# Reading the interface between a minibinder and a DUF2849 protein

Our target was a DUF2849 domain-containing protein from Alphaproteobacteria.

Here is its sequence: MALQVYTASLLKEGLVAYLCLEDGASSWTSDIRGATAGDGDLLETLKIAAEKAERDNLIIAPYVVDVLEAENGWKATTKREQIRADGPTIALPRDASAASTTDEGRKAA

And here is the 74-residue minibinder we started from: MMMKARILKYLFERLQVLAPQYDPQYKENLLEKIFRMMSEQGKSEEEIEKEFDEAIDKGAIAGLRALHDKVNNQ

The predicted pose of the binder on its target:
Amino acid sequence: MALQVYTASLLKEGLVAYLCLEDGASSWTSDIRGATAGDGDLLETLKIAAEKAERDNLIIAPYVVDVLEAENGWKATTKREQIRADGPTIALPRDASAASTTDEGRKAA
Amino acid sequence: MMMKARILKYLFERLQVLAPQYDPQYKENLLEKIFRMMSEQGKSEEEIEKEFDEAIDKGAIAGLRALHDKVNNQ
């Protein structure tokens, strides 16, 4: 059984986001590798947090994505969700969570 | 049956032209959320489409966010 993360769109920014739980607090990150993945009781806790975020108008239409372990966190199991996580649908270029991976400045242009 | 779907498709196609940088799934879901909110307030589908068109004319996604805030406060 695959572990799952919650994803949604940020209501204000329109960016793809993934749910994190740290020390009992929820937050939303653009980087799936840092998302909290779970099953069973942990996934139920994630569901409750995602539903609250939707009620609070922080995010829109939360849903689960199957993930597998990768070197630095999680990777989606389907191509569609891998593409969405990597940003090929042209999100705004303000993704701070990608400090090590996708910035144009990394290529010393 | 098909009136809501036609309106949402039309509005989505406008956003694909006016705001192509945004994830299509976000645009579809934002439209659906606001449509449902206005429908629950008893607005006719004609009025809903008119309010959406006016919002999109004002600023595409920024206009829709303003519409959401307006409807959320009603």
């Amino acid at each position: 059984m695959a572990l799952q993360v919650y994803t949604a769109s940020l209501l204000k920014e329109g960016l793809v986001a993934y749910l994190c739980l740290e020390d009992g607090a929820s937050s939303w990150t653009s980087d799936i590798r840092g998302a909290t993945a779970g099953d069973g009781d942990l996934l139920e806790t994630l569901k409750i947090a995602a539903e609250k975020a939707e009620r609070d108008n922080l995010i829109i239409a939360p849903y689960v994505v199957d993930v597998l372990e990768a070197e630095n966190g999680w990777k989606a199991t389907t191509k569609r969700e891998q593409i969405r996580a990597d940003g090929p649908t042209i999100a705004l270029p303000r993704d701070a969570s990608a400090a090590s991976t996708t910035d144009e400045g990394r290529k010393a242009a | 049956m098909m009136m809501k779907a036609r309106i949402l498709k039309y509005l989505f196609e406008r956003l694909q032209v006016l705001a192509p940088q945004y994830d299509p799934q976000y645009k579809e879901n934002l439209l659906e959320k606001i449509f449902r909110m206005m429908s629950e307030q008893g607005k006719s589908e004609e009025e809903i489409e008119k309010e959406f068109d006016e919002a999109i004319d004002k600023g595409a996604i920024a206009g829709l966010r303003a519409l959401h805030d307006k409807v959320n406060n009603q």

The site centered on two stretches of target strand and loop, Ser9 to Gly14 and Asn57 to Tyr63, which mixed hydrophobic side chains with hydrogen-bonding groups. The binder met them with its second and fourth helices and the loop leading into helix 2.

Nothing here was measured: every structure and every binding outcome is a prediction. Each trial made one mutation in the running best, which at first was the starting design.

## 1. N29A

Following N29A, the target was predicted to be bound better than by the starting design. Asn29, on binder helix 2, had rested against target Ala61, whereas the alanine settled against Ile60 as the pose shifted. A small nonpolar side chain may have suited that hydrophobic surface better than an amide. We carried N29A forward.

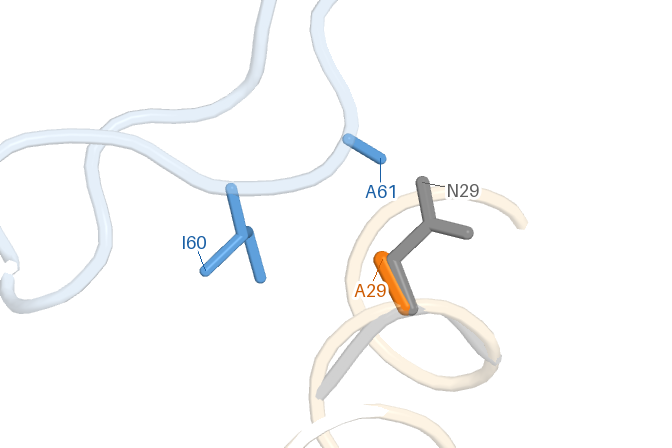
N29A near target Ile60 and Ala61 (blue), with the old side chain in gray, the new one in orange and the old binder laid onto the new pose. Throughout, dashed lines are the polar contacts of just the one model drawn; the text follows the consensus of the predictions, so the two can differ.

## 2. Y22V

The short version for Y22V: likely worse binding, by prediction. Tyr22, in the binder's loop, had only grazed target Glu13, and valine made no lasting contact. So faint a contact hardly explains the loss, but the pose moved, so the ring may have helped position the loop. We kept Tyr22.

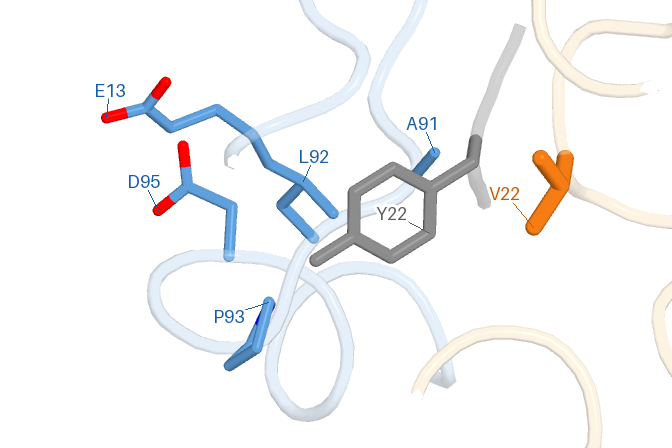
Y22V, with target Glu13, Ala91, Leu92, Pro93 and Asp95.

## 3. H68N

Predicted affinity for the H68N variant went down sharply. His68, on binder helix 4, had packed against target Leu11 and Asn57, and asparagine only brushed them. Both side chains are polar, so what went missing was probably the ring's reach and flat surface. His68 stayed.

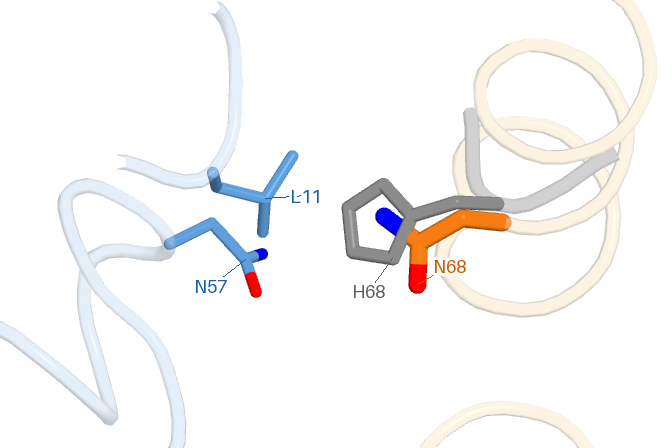
H68N beside target Leu11 and Asn57.

## 4. K33R

With K33R in place, modelled binding was far weaker than for the running best. Lys33, on binder helix 2, had lain across target Leu11 and Ile60 and hydrogen-bonded to Asn57. Arginine kept the last two contacts and added a hydrogen bond to the Ile59 backbone, but it left Leu11, and binder Gln25 lost its hydrogen bond to target Arg80. The charge was unchanged, so the broader tip perhaps fitted poorly.

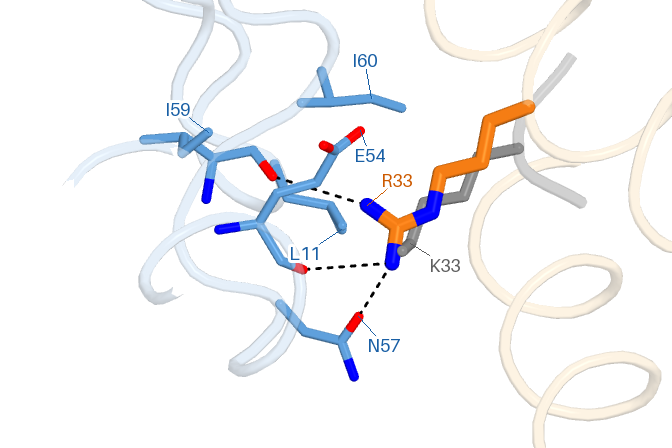
K33R among target Leu11, Glu54, Asn57, Ile59 and Ile60.

## 5. Q21P

With Q21P, the binder was predicted to hold the target less tightly. Gln21, in the binder's loop, had no stable partner, while proline reached target Leu15, Thr89 and Ile90. Binder Pro20, Tyr22 and Asp23 gained contacts too, but binder Asn72 lost its hydrogen bond to target Asn57. Notice that added contacts did not guarantee a gain. Their cost may have been that bond, or strain in the loop.

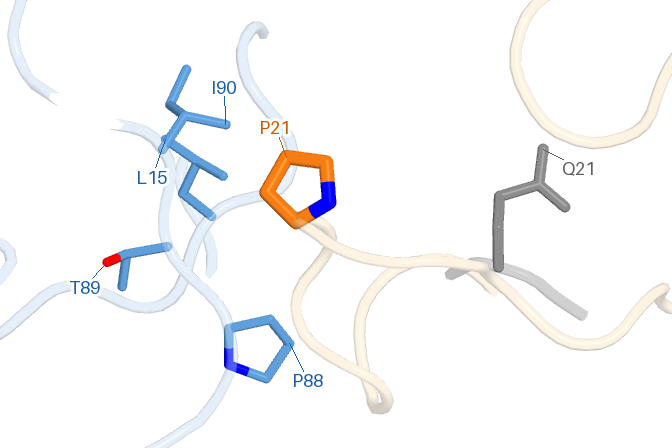
Q21P with target Leu15, Pro88, Thr89 and Ile90, the old binder laid onto the new pose.

## 6. K33I

Following K33I, we could expect the target to be bound worse than by the running best. Isoleucine still touched target Ile60, but gave up the lysine's contact with Leu11 and its hydrogen bond to Asn57. Taken with the arginine result, this suggested a need for both a slender, flexible chain and a polar tip. We kept Lys33.

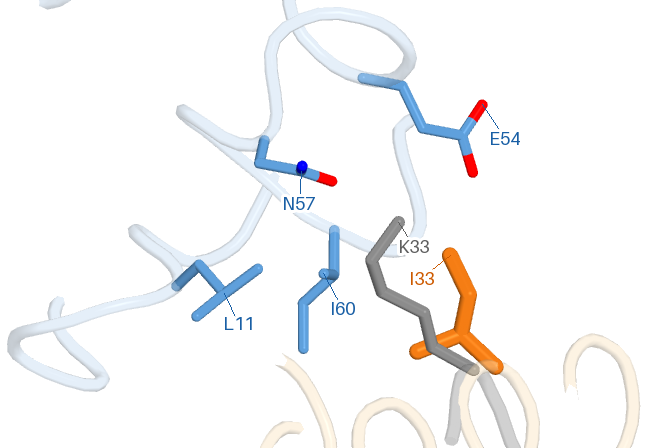
K33I near target Leu11, Glu54, Asn57 and Ile60.

## 7. G59I

The short version for G59I: much worse predicted binding. Neither residue at this binder loop position made steady contact with the target. Yet the pose shifted: binder Tyr22 gained target Gly14, while binder His68 and Asn72 both let go of Asn57. Glycine permits backbone angles that isoleucine resists, so the mutation may have distorted the loop and displaced helix 4.

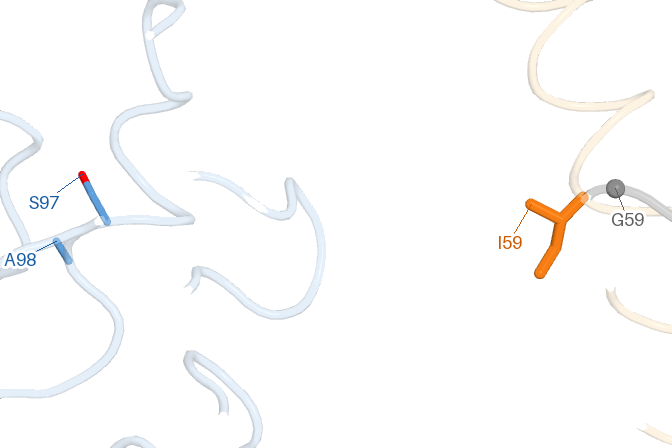
G59I, with target Ser97 and Ala98.

## 8. H68S

Predicted affinity for the H68S variant fell steeply. Where the binder's histidine had leaned on target Leu11 and Asn57, serine held on to nothing. Like asparagine, it was apparently too small to span the gap from helix 4, and polarity alone was no substitute.

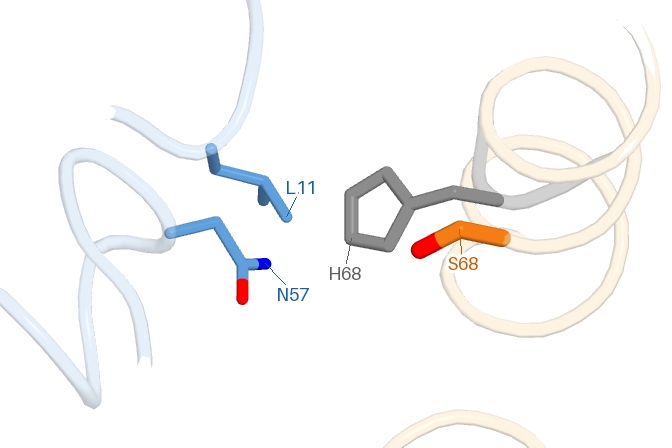
H68S beside target Leu11 and Asn57.

## 9. Q21I

With Q21I in place, computed binding was weaker than for the running best. Unlike the glutamine, isoleucine reached target Leu15. The pose shifted, bringing binder Tyr22 against target Gly14 and binder Asp23 into a hydrogen bond with target Ser9. Those gains do not explain the result, and we kept Gln21.

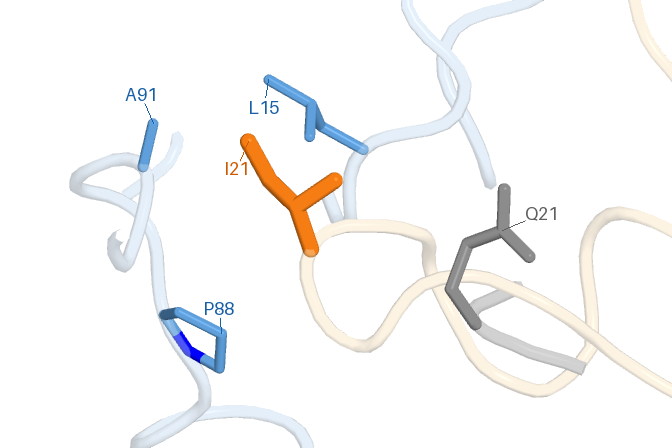
Q21I with target Leu15, Pro88 and Ala91, the old binder laid onto the new pose.

## 10. Y26L

With Y26L, the binder was predicted to bind far less tightly. Tyr26, on binder helix 2, had nestled among target Ser9, Leu11, Gly14 and Ile60 and hydrogen-bonded to the Leu11 backbone. The variant could not be placed reliably, so we cannot describe its contacts. Presumably leucine, with neither ring nor hydroxyl, could not bridge the site's two stretches.

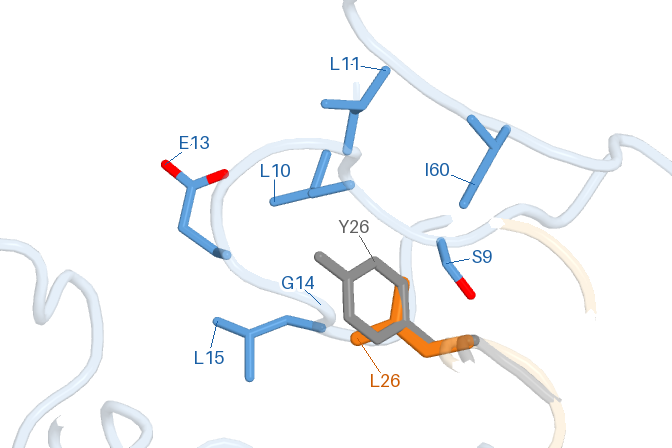
Y26L laid onto the earlier design's pose, near target Ser9, Leu11, Gly14 and Ile60.

## 11. Y26F

Following Y26F, the target was predicted to be bound worse than by the running best. Phenylalanine preserved the packing against target Ser9, Leu11, Gly14 and Ile60, but the hydrogen bond to the Leu11 backbone disappeared and the pose moved. This isolated the hydroxyl's contribution, and the milder loss than with leucine suggested that the ring mattered too. Tyr26 stayed.

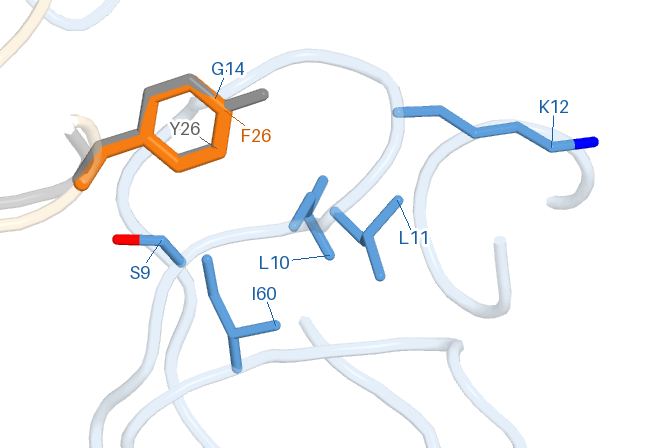
Y26F among target Ser9, Leu11, Gly14 and Ile60.

## 12. R65L

The short version for R65L: far better predicted binding. Arg65, on binder helix 4, had touched target Lys12 and hydrogen-bonded to its backbone. Leucine surrendered that bond and packed against both Leu11 and Lys12, while binder Lys33 and His68 came off Leu11. Covering a hydrophobic side chain probably helped, as may removing a positive charge beside a lysine. R65L joined N29A in the running best.

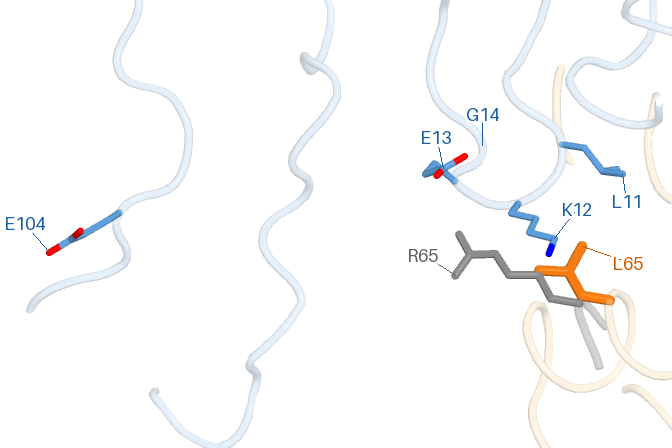
R65L near target Leu11, Lys12, Glu13 and Gly14.

## 13. D23E

Predicted affinity for the D23E variant went up. Asp23, in the binder's loop, had only skimmed target Gly14, Val16 and Arg84. Glutamate lay against Arg84, a helical residue, and formed a salt bridge with it, while binder Tyr22 settled onto target Gly14. One extra methylene seemingly brought the same charge within reach of a partner. We carried D23E forward as well.

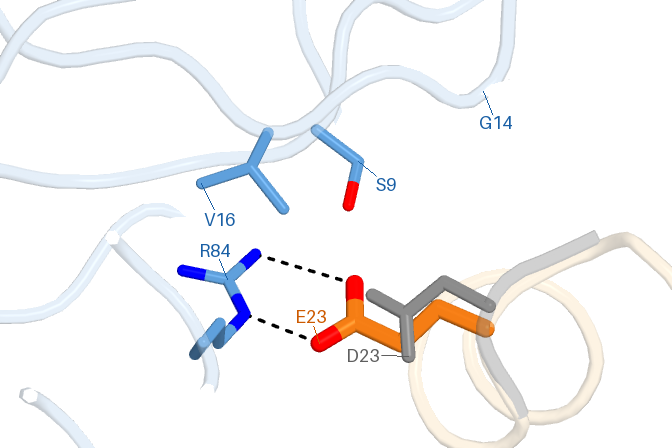
D23E with target Ser9, Gly14, Val16 and Arg84.

## 14. Q25D

With Q25D in place, modelled binding was weaker than for the running best. Gln25, on binder helix 2, had hydrogen-bonded to target Tyr63 and Arg80 and rested on Arg84. Aspartate traded all that for a salt bridge with Arg80, which was apparently too little compensation.

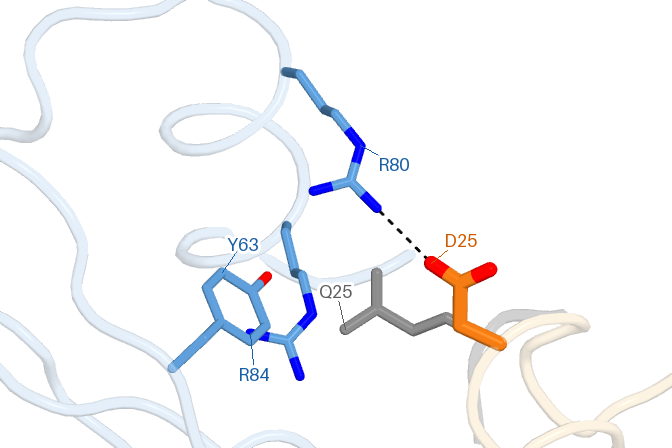
Q25D beside target Tyr63, Arg80 and Arg84.

## 15. Y26R

With Y26R, the binder's predicted hold on the target was far looser. Arginine still touched target Ser9 and Gly14, but lost Leu11, Ile60 and the backbone hydrogen bond. The pose shifted, and binder Lys33 gained a salt bridge with target Glu54 while binder Tyr22 and Gln25 lost packing. A flexible, charged chain was probably a poor replacement for a ring between hydrophobic residues.

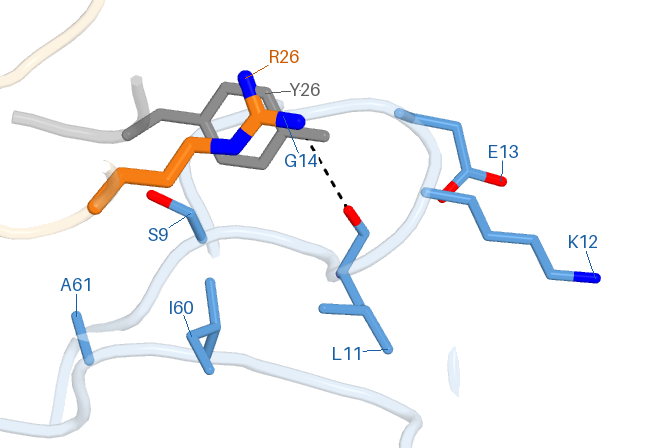
Y26R among target Ser9, Leu11, Gly14, Ile60 and Ala61.

## 16. Q25E

Following Q25E, we could expect the target to be bound worse than by the running best. Glutamate formed a salt bridge with target Arg80 but lost the contacts with Tyr63 and Arg84. It matches glutamine in length, so shortness alone was unlikely to explain the aspartate result. The neutral amide, which both donates and accepts hydrogen bonds, seemed to matter.

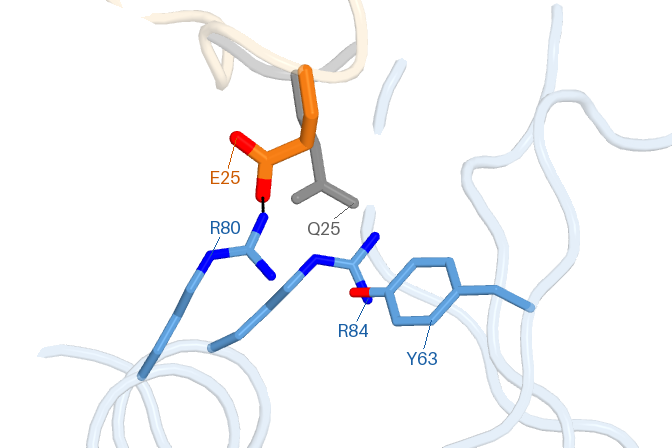
Q25E beside target Tyr63, Arg80 and Arg84.

## 17. Q25V

The short version for Q25V: worse computed binding. Valine made only glancing contact with target Ser9 and Arg84. Its short, nonpolar side chain could not reproduce the glutamine's hydrogen bonds to Tyr63 and Arg80, which plausibly accounted for the drop.

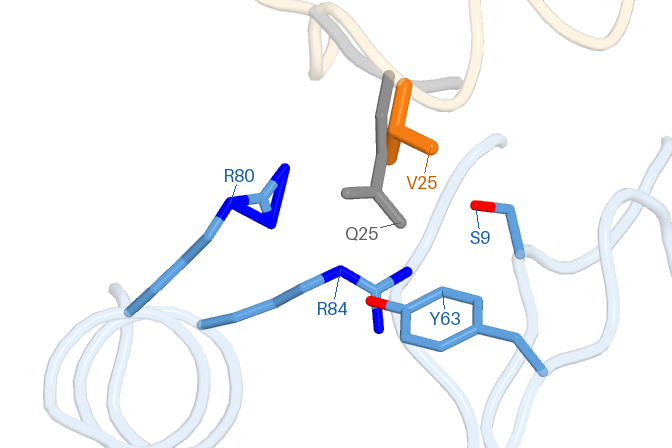
Q25V with target Ser9, Tyr63, Arg80 and Arg84.

## 18. Q25Y

Predicted affinity for the Q25Y variant went down. The new tyrosine pressed against target Ala61 and Tyr63 and hydrogen-bonded to the Ala61 backbone, but engaged neither Arg80 nor Arg84. Of the residues tried here, only glutamine linked Tyr63 with both arginines, which may be why it fared best.

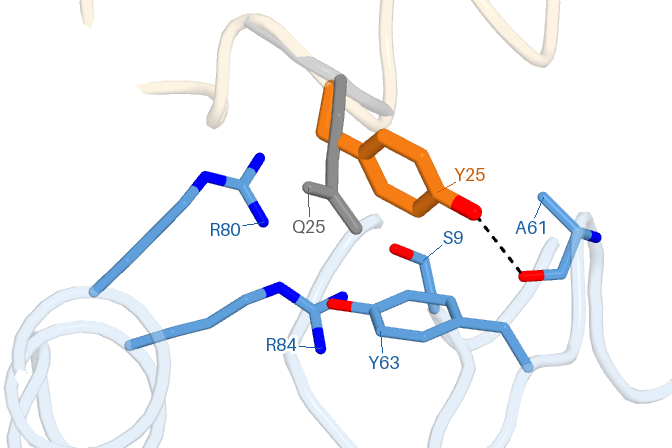
Q25Y among target Ser9, Ala61, Tyr63, Arg80 and Arg84.

## The overall best and its interface

The best design carried N29A, R65L and D23E. It was predicted to bind far better than the start, and its interface was modelled with confidence.

Here is its sequence: MMMKARILKYLFERLQVLAPQYEPQYKEALLEKIFRMMSEQGKSEEEIEKEFDEAIDKGAIAGLLALHDKVNNQ

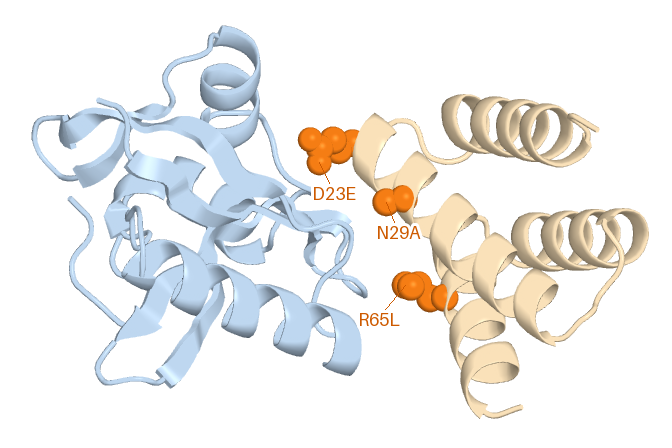
The whole final complex, with the target in pale blue, the binder in pale orange and the D23E, N29A and R65L side chains as orange spheres.

So what does this target want? The predictions favored a hydrophobic center over target Leu11 and Ile60. On the binder, that meant Tyr26 with both ring and hydroxyl, a small Ala29 alongside Leu30, and a nonpolar Leu65. Around that center, they favored binder side chains with suitable reach and polarity: Glu23 for target Arg84, neutral Gln25 for Tyr63 and Arg80, and slender Lys33 and the His68 ring for Asn57.

They argued against replacing binder Tyr26, shrinking Tyr22 or His68, exchanging Lys33 even for arginine, or trading the Gln25 amide for an acid, valine or tyrosine. They also favored leaving Gln21 and Gly59 alone in the binder's loops, even though neither held steady contact with the target.